# Designing a minibinder for a CarD-like protein

The target is a CarD-like/TRCF RNAP-interacting domain-containing protein from Clostridia, possibly a single domain of it.

Target sequence: MFKKGEYILYGTVGVCQVEGISKPDFSNNDKVYYSLVPKFDQDTTIYIPVDSPKVKMREIMTRQEAEQFILALPSVEGKQYANDKERPQAYRQILESGDCTELASMIKEISEMEQNRRGKGKPLSIRERDGVKSARKLLFGELATALDICPEEIPDYITSQIGEA

Starting binder: MRIRFEDILDFINSPEFRDFFRQFGDDDSEDFEQEMKRYLRQLLEDGEKFEVYLTDEGFIIVKEDQ

Here is the predicted structure of the unmutated complex.
């Protein structure tokens, strides 16, 4: 159960701060609701029940974990798919999981695909572009929050730590 | 699926608002429903405007710029 002030990753929305945990004073069954504020969209508040989340939620990385994750990025390989028909569901599952290693692997795979296709005049599909945009939003948002910097600074920060972005 | 409401009053008076809490099939959802209505009505008394989106997981309140 998350506490007020904690940062969590909430589904495909990304990093949210727990603004409140409502325990009903009028209730005998102890049901509670979260109110979540997306860190990068402060005008929005999301109200969800604690007991029946359809969307995955987890704490974000600590600063130390984020620094170690970045140092490990060169060892993360782009995931290969035997069949292009597997990609749409795989991307959805990765985005919904919020797993940082899988997000990084997805970003690397799409980036490699784009570079290979540029030499052959084939652009990324809309799904591939939207997928990498979404994966970057989730991963860079979490890293930025853990490191207490802006998401726009993340590529330069990664380069400063490992010499590549 | 996402259902948009133009303002908070439309949302709290809607059958969709009531049905959202009934999805949990629980006596305490009615108490929380009344608490949420009171909270949302208080936002209106502050003179701010909000859009509301009902989703399968919950609802989203977006404050509009004035």
């Amino acid at each position: 159960m998350f506490k007020k002030g904690e940062y969590i990753l909430y589904g495909t929305v990304g990093v949210c701060q727990v603004e409140g945990i409502s325990k009903p004073d009028f209730s005998n069954n102890d049901k509670v609701y979260y109110s979540l504020v997306p860190k990068f969209d402060q005008d929005t508040t999301i109200y969800i029940p604690v007991d029946s989340p359809k969307v995955k939620m987890r704490e974000i990385m600590t600063r130390q974990e984020a620094e170690q994750f970045i140092l490990a990025l060169p060892s993360v390989e782009g995931k290969q798919y035997a069949n292009d028909k597997e990609r749409p569901q795989a991307y959805r599952q990765i985005l919904e999981s919020g797993d940082c290693t899988e997000l990084a692997s997805m970003i690397k795979e799409i980036s490699e695909m784009e570079q290979n296709r540029r030499g052959k005049g084939k652009p990324l599909s809309i799904r591939e572009r939207d997928g990498v945009k979404s994966a970057r939003k989730l991963l860079f948002g979490e890293l930025a929050t853990a490191l207490d910097i802006c998401p726009e600074e993340i590529p330069d920060y990664i380069t400063s730590q490992i010499g590549e972005a | 699926m996402r259902i948009r409401f133009e303002d908070i009053l439309d949302f709290i008076n809607s059958p969709e608002f009531r049905d959202f809490f009934r999805q949990f099939g629980d006596d305490d959802s009615e108490d929380f429903e009344q608490e949420m209505k009171r909270y949302l009505r208080q936002l209106l008394e502050d003179g701010e405007k909000f859009e509301v989106y009902l989703t399968d997981e919950g609802f989203i309140i977006v404050k509009e710029d004035q």

All structures and outcomes here are computed predictions, and none has been checked by experiment.

## Variant 1

Q: What does D26Q+I60N do to the starting binder?

A: It is predicted to impair binding. Originally, loop residue D26 forms a salt bridge with target K31, and I60, in strand 3, rests against target I46. The variant has no reliable pose, and losing either the charge or the hydrophobic side chain could be responsible.

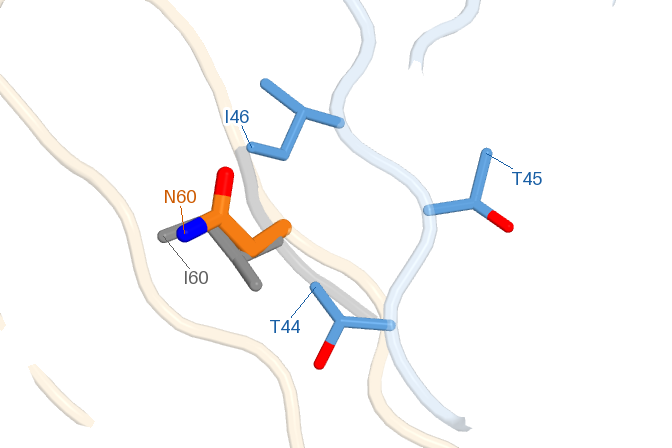
I60N near target T44, T45 and I46, with the old side chain gray, the new one orange and target residues blue. These views use one predicted model apiece and draw its polar contacts as dashes; the description keeps to bonds found in a majority of the models.

## Variant 2

Q: How does E35W+F59N compare with the starting binder?

A: The pair is predicted to be neutral. E35, in helix 3, touches target F26, while F59, in strand 3, meets target Y47 through packing and a backbone hydrogen bond. The variant cannot be placed confidently, so contacts do not explain the tie. The starting binder remains the current lead.

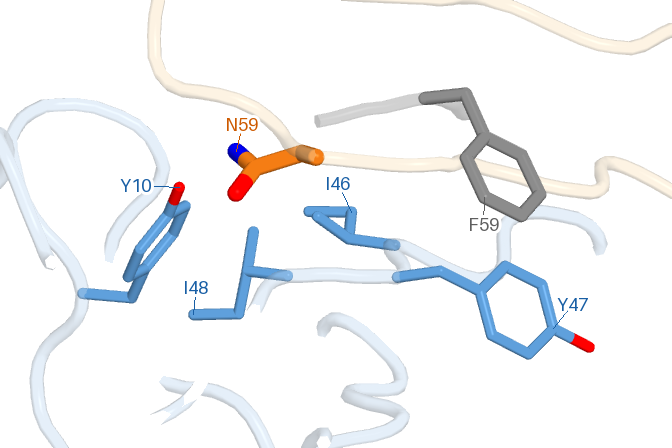
F59N, overlaid on the earlier pose, near target Y10, I46, Y47 and I48.

## Variant 3

Q: What about F59V alone?

A: This replacement is predicted to improve binding and is carried forward. Valine gives up the packing against target Y47 but keeps the backbone bond. The binder shifts, bringing its Q23, F24 and D28 against target K54, I48 and K31, respectively, while losing packing on target F26 and D43. A small, strand-favoring side chain may let it settle better.

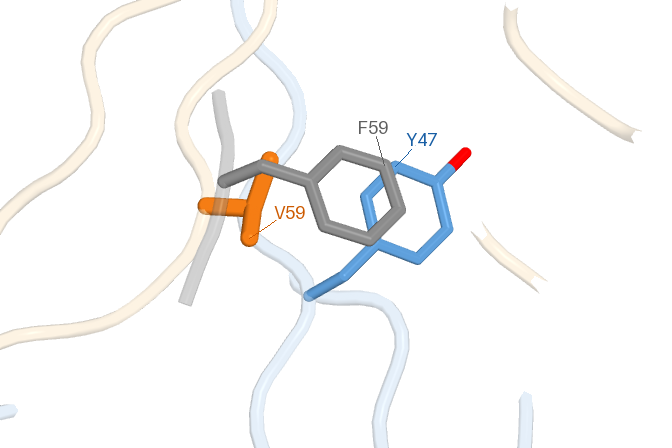
F59V beside target Y47.

## Variant 4

Q: How does D28G+E57L+V62T fare?

A: The combination is predicted to be beneficial and becomes the current lead. At loop position 57, leucine trades glutamate's hydrogen bonds with target T12 for a hydrophobic patch of target Y10, V13 and V55, keeping the backbone bond to Y10. T62, in strand 3, hydrogen-bonds to target T44, where valine only packed. G28, in helix 3, loses a salt bridge with target K31 but also removes a negative charge near target D51. Any of these replacements may contribute.

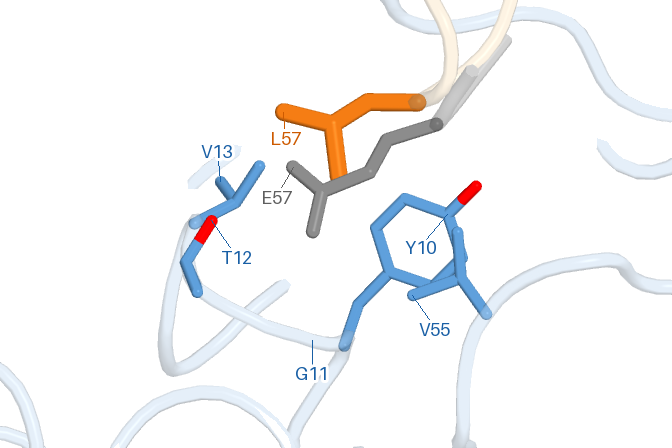
E57L among target Y10, G11, T12, V13 and V55.

## Variant 5

Q: What follows from G28Q+F32Y, both in helix 3?

A: Binding is predicted to be impaired, and the lead stands. Q28 reaches target K31, P49 and D51, which glycine does not engage closely. Y32 adds hydrogen bonds to target Y33 and Y47 but loses phenylalanine's packing on target I48, and binder F24 leaves target P49. The new polar contacts may not repay the lost hydrophobic ones.

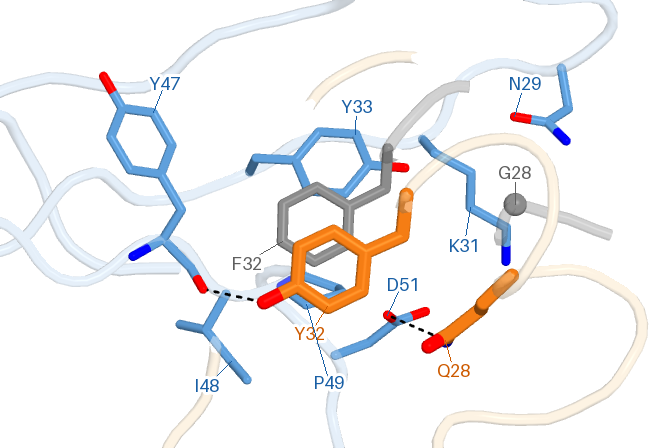
G28Q+F32Y near target K31, Y33, Y47, I48, P49 and D51.

## Variant 6

Q: What is the effect of L57N+V59M?

A: It is predicted to be strongly deleterious and is dropped. N57 keeps the backbone bond to target Y10 but packs only against V13, leaving Y10 and V55. M59 retains the backbone bond to target Y47 and adds nothing. Poorer coverage of the hydrophobic patch is a plausible cause, though methionine may share the blame.

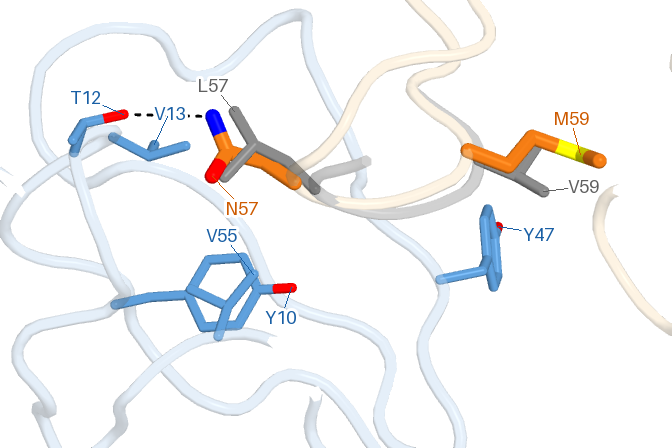
L57N+V59M near target Y10, T12, V13, Y47 and V55.

## Variant 7

Q: And L57D+V59M?

A: This pair is predicted to impair binding severely and is set aside. No dependable pose emerges. Aspartate seems ill-suited to the target patch that L57 covers, but M59 is present again, so the effects cannot be separated.

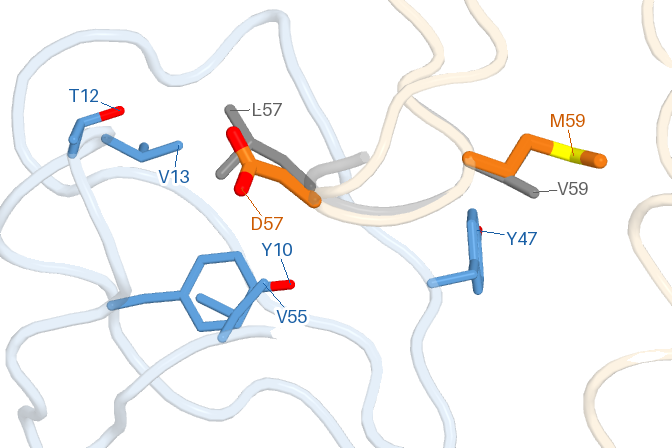
L57D+V59M near target Y10, T12, V13, Y47 and V55.

## Variant 8

Q: What happens with G58V?

A: The replacement is predicted to be highly deleterious, so glycine stays. This loop residue only grazes target Y10, I46, Y47 and I48, yet with valine the binder's placement becomes uncertain. There may be little room for a side chain, or the loop may need a backbone shape that glycine adopts easily.

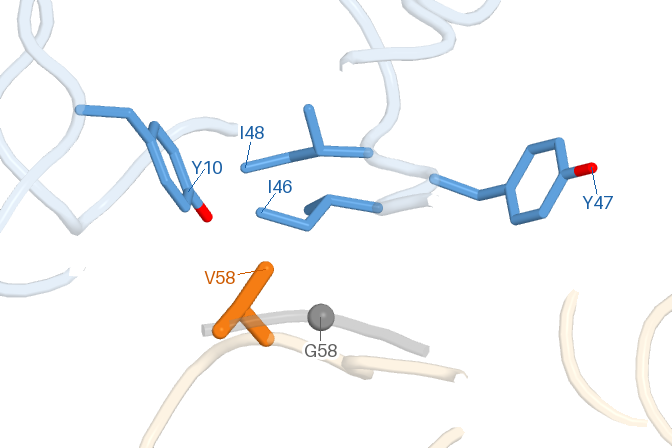
G58V near target Y10, I46, Y47 and I48.

## Variant 9

Q: How does D27W+L57V+G58M compare with the current lead?

A: It is predicted to impair binding greatly and is not kept. In place of a loop aspartate with little contact, W27 spreads across target K31, V32, Y33, P49 and D51, while M58 reaches target Y10 and I46. However, the binder shifts: V57 loses target Y10 and V13, and F32 leaves target Y47. Added bulk may displace more valuable contacts.

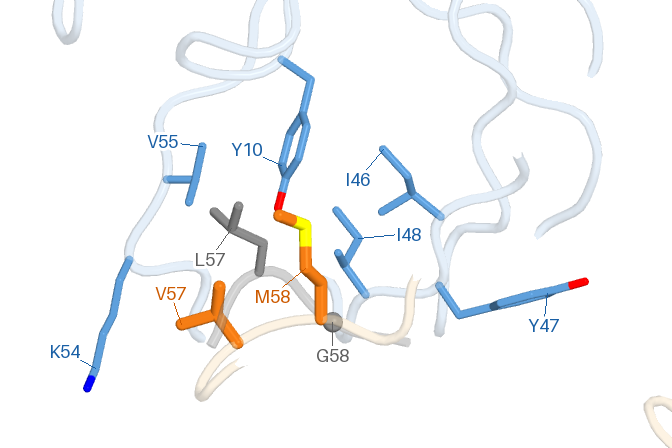
L57V+G58M near target Y10, I46, Y47, I48, K54 and V55, with the old binder overlaid on the new pose.

## Variant 10

Q: What does Y39I+K63R do?

A: Together they are predicted to improve binding, giving a new lead. I39, in helix 3, still packs against target Y47, without tyrosine's hydrogen bond. R63, in strand 3, preserves the backbone bond to target D43. Binder F24 regains target I48, while binder D31 leaves target P24. These changes do not clearly explain the gain.

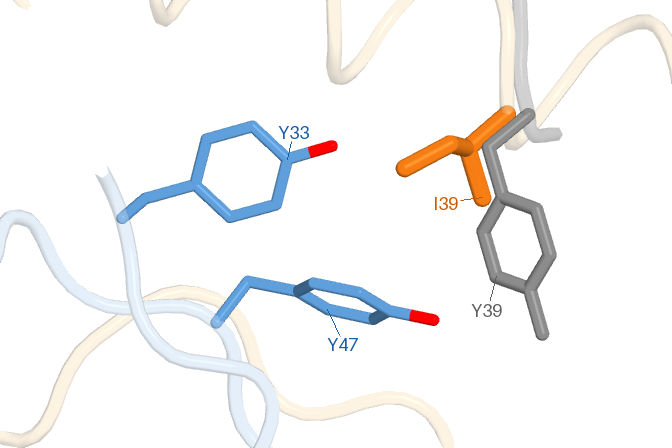
Y39I near target Y33 and Y47.

## Variant 11

Q: What is the outcome of F32M?

A: It is predicted to be deleterious, and F32 remains. Methionine touches the same target residues, Y33, Y47, I48 and P49, and adds a backbone bond to Y33. The contacts thus offer no explanation, though a rigid ring may fill this site better than a flexible chain.

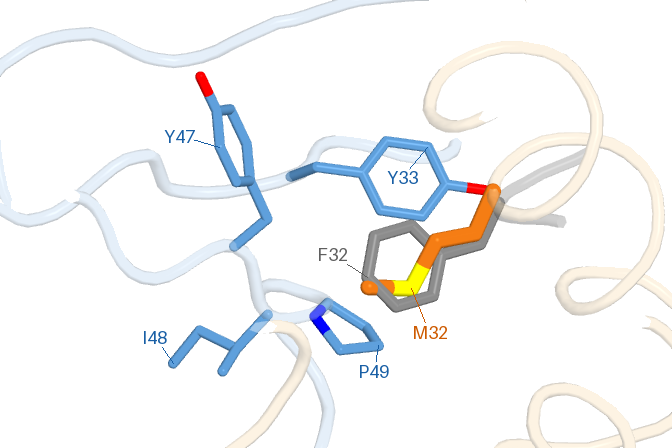
F32M among target Y33, Y47, I48 and P49.

## Variant 12

Q: How does D56Q+R63Y+D65R fare?

A: The set is predicted to be neutral, leaving the lead unchanged. Loop position 56 stays peripheral, and Y63 keeps the backbone bond to target D43. Near the binder's end, R65 turns a like-charge pairing with D43 into a salt bridge. That bridge may be too exposed to matter, or the other replacements may offset it.

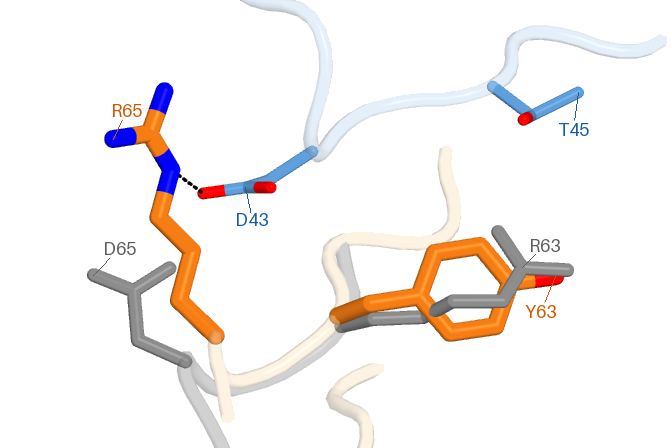
R63Y+D65R near target D43 and T45.

## Variant 13

Q: What about I39N+R63A?

A: This variant is predicted to impair binding and is discarded. N39 scarcely reaches target Y47, which isoleucine packs against, while A63 maintains the backbone bond to target D43. Lost packing is a likely cause, although removing a positive charge near D43 could also matter.

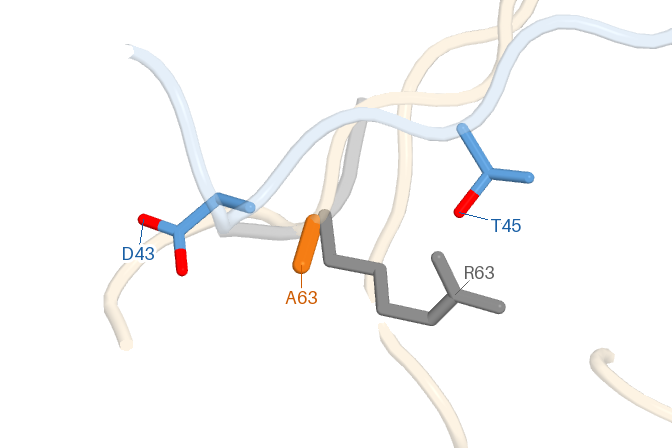
R63A near target D43 and T45.

## Variant 14

Q: What results from F24L+E45R?

A: The pair is predicted to be beneficial and becomes the current lead. In helix 2, F24 packs against target I48 and P49, whereas leucine merely brushes P49. Binder position 45, in helix 3, has no persistent target contact before or after. The contacts leave this gain unexplained.

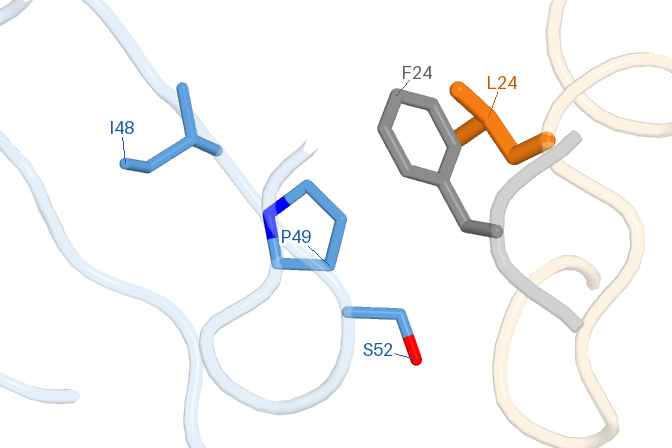
F24L near target I48, P49 and S52.

## Variant 15

Q: What does V59I+T62Y do in strand 3?

A: Binding is predicted to be severely impaired, so neither replacement stays. I59 keeps the backbone bond to target Y47, but Y62 swaps the hydrogen bond with target T44 for packing. Binder G28 and F32 also lose their backbone bonds to target Y33, which binder E35 and I39 now touch. Larger strand residues may change how helix 3 sits.

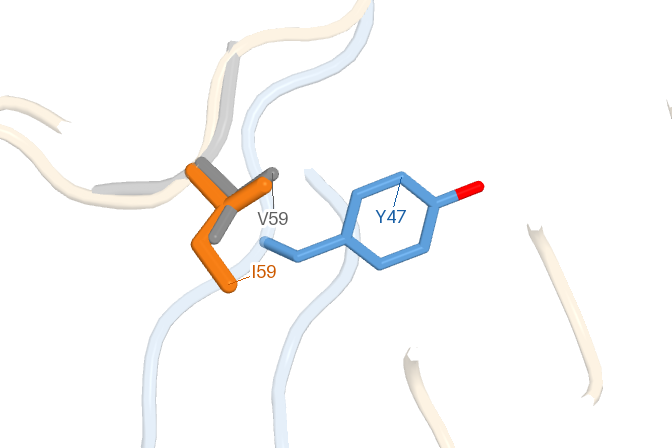
V59I beside target Y47.

## Variant 16

Q: How does F32M+D56E compare with the current lead?

A: It is predicted to be deleterious, and the lead holds. M32 retains phenylalanine's packing partners but here loses the backbone bond to target Y33. E56, like aspartate, hardly touches target V55. Since F32M also fares worse alone, the missing ring is the likelier cause.

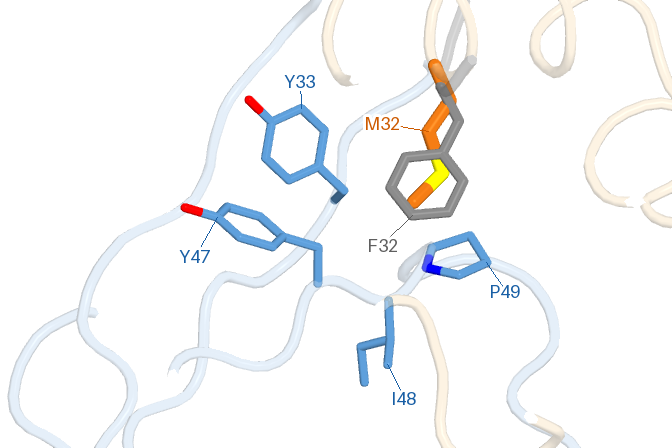
F32M among target Y33, Y47, I48 and P49.

## The resulting design

The best design is variant 14, which carries F24L+D28G+Y39I+E45R+E57L+F59V+V62T+K63R. It is predicted to bind far better than the starting binder, with a confidently modelled interface.

Final binder: MRIRFEDILDFINSPEFRDFFRQLGDDGSEDFEQEMKRILRQLLRDGEKFEVYLTDLGVIITREDQ

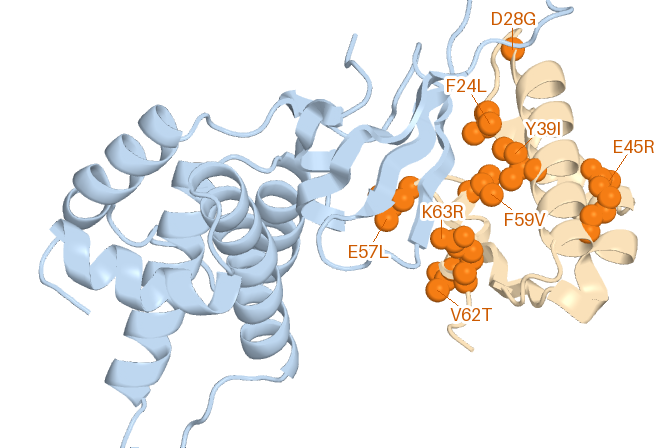
The final complex, with the target pale blue, the binder pale orange and side chains that differ from the start as orange spheres.

## What this target wants

The predictions favor a binder strand running alongside the target's, with binder V59, I61 and R63 making backbone hydrogen bonds to target Y47, T45 and D43. Compact valine suits position 59, I60 covers target I46, and T62 offers a hydroxyl to target T44. In the preceding loop, they favor L57 on target Y10, V13 and V55, followed by G58.

In helix 3, the models prefer phenylalanine at 32, against target Y33, Y47, I48 and P49, with hydrophobic M36 and I39 also on Y47. Binder G28 and F32 make backbone bonds to target Y33, and binder D26 pairs with target K31.

The predictions argue against replacing binder G58 or F32. They also disfavor asparagine or aspartate at 57, asparagine at 39 or 60, and added bulk at 59 and 62, although these were tried only in combinations. Extra contacts alone are no guarantee of better predicted binding.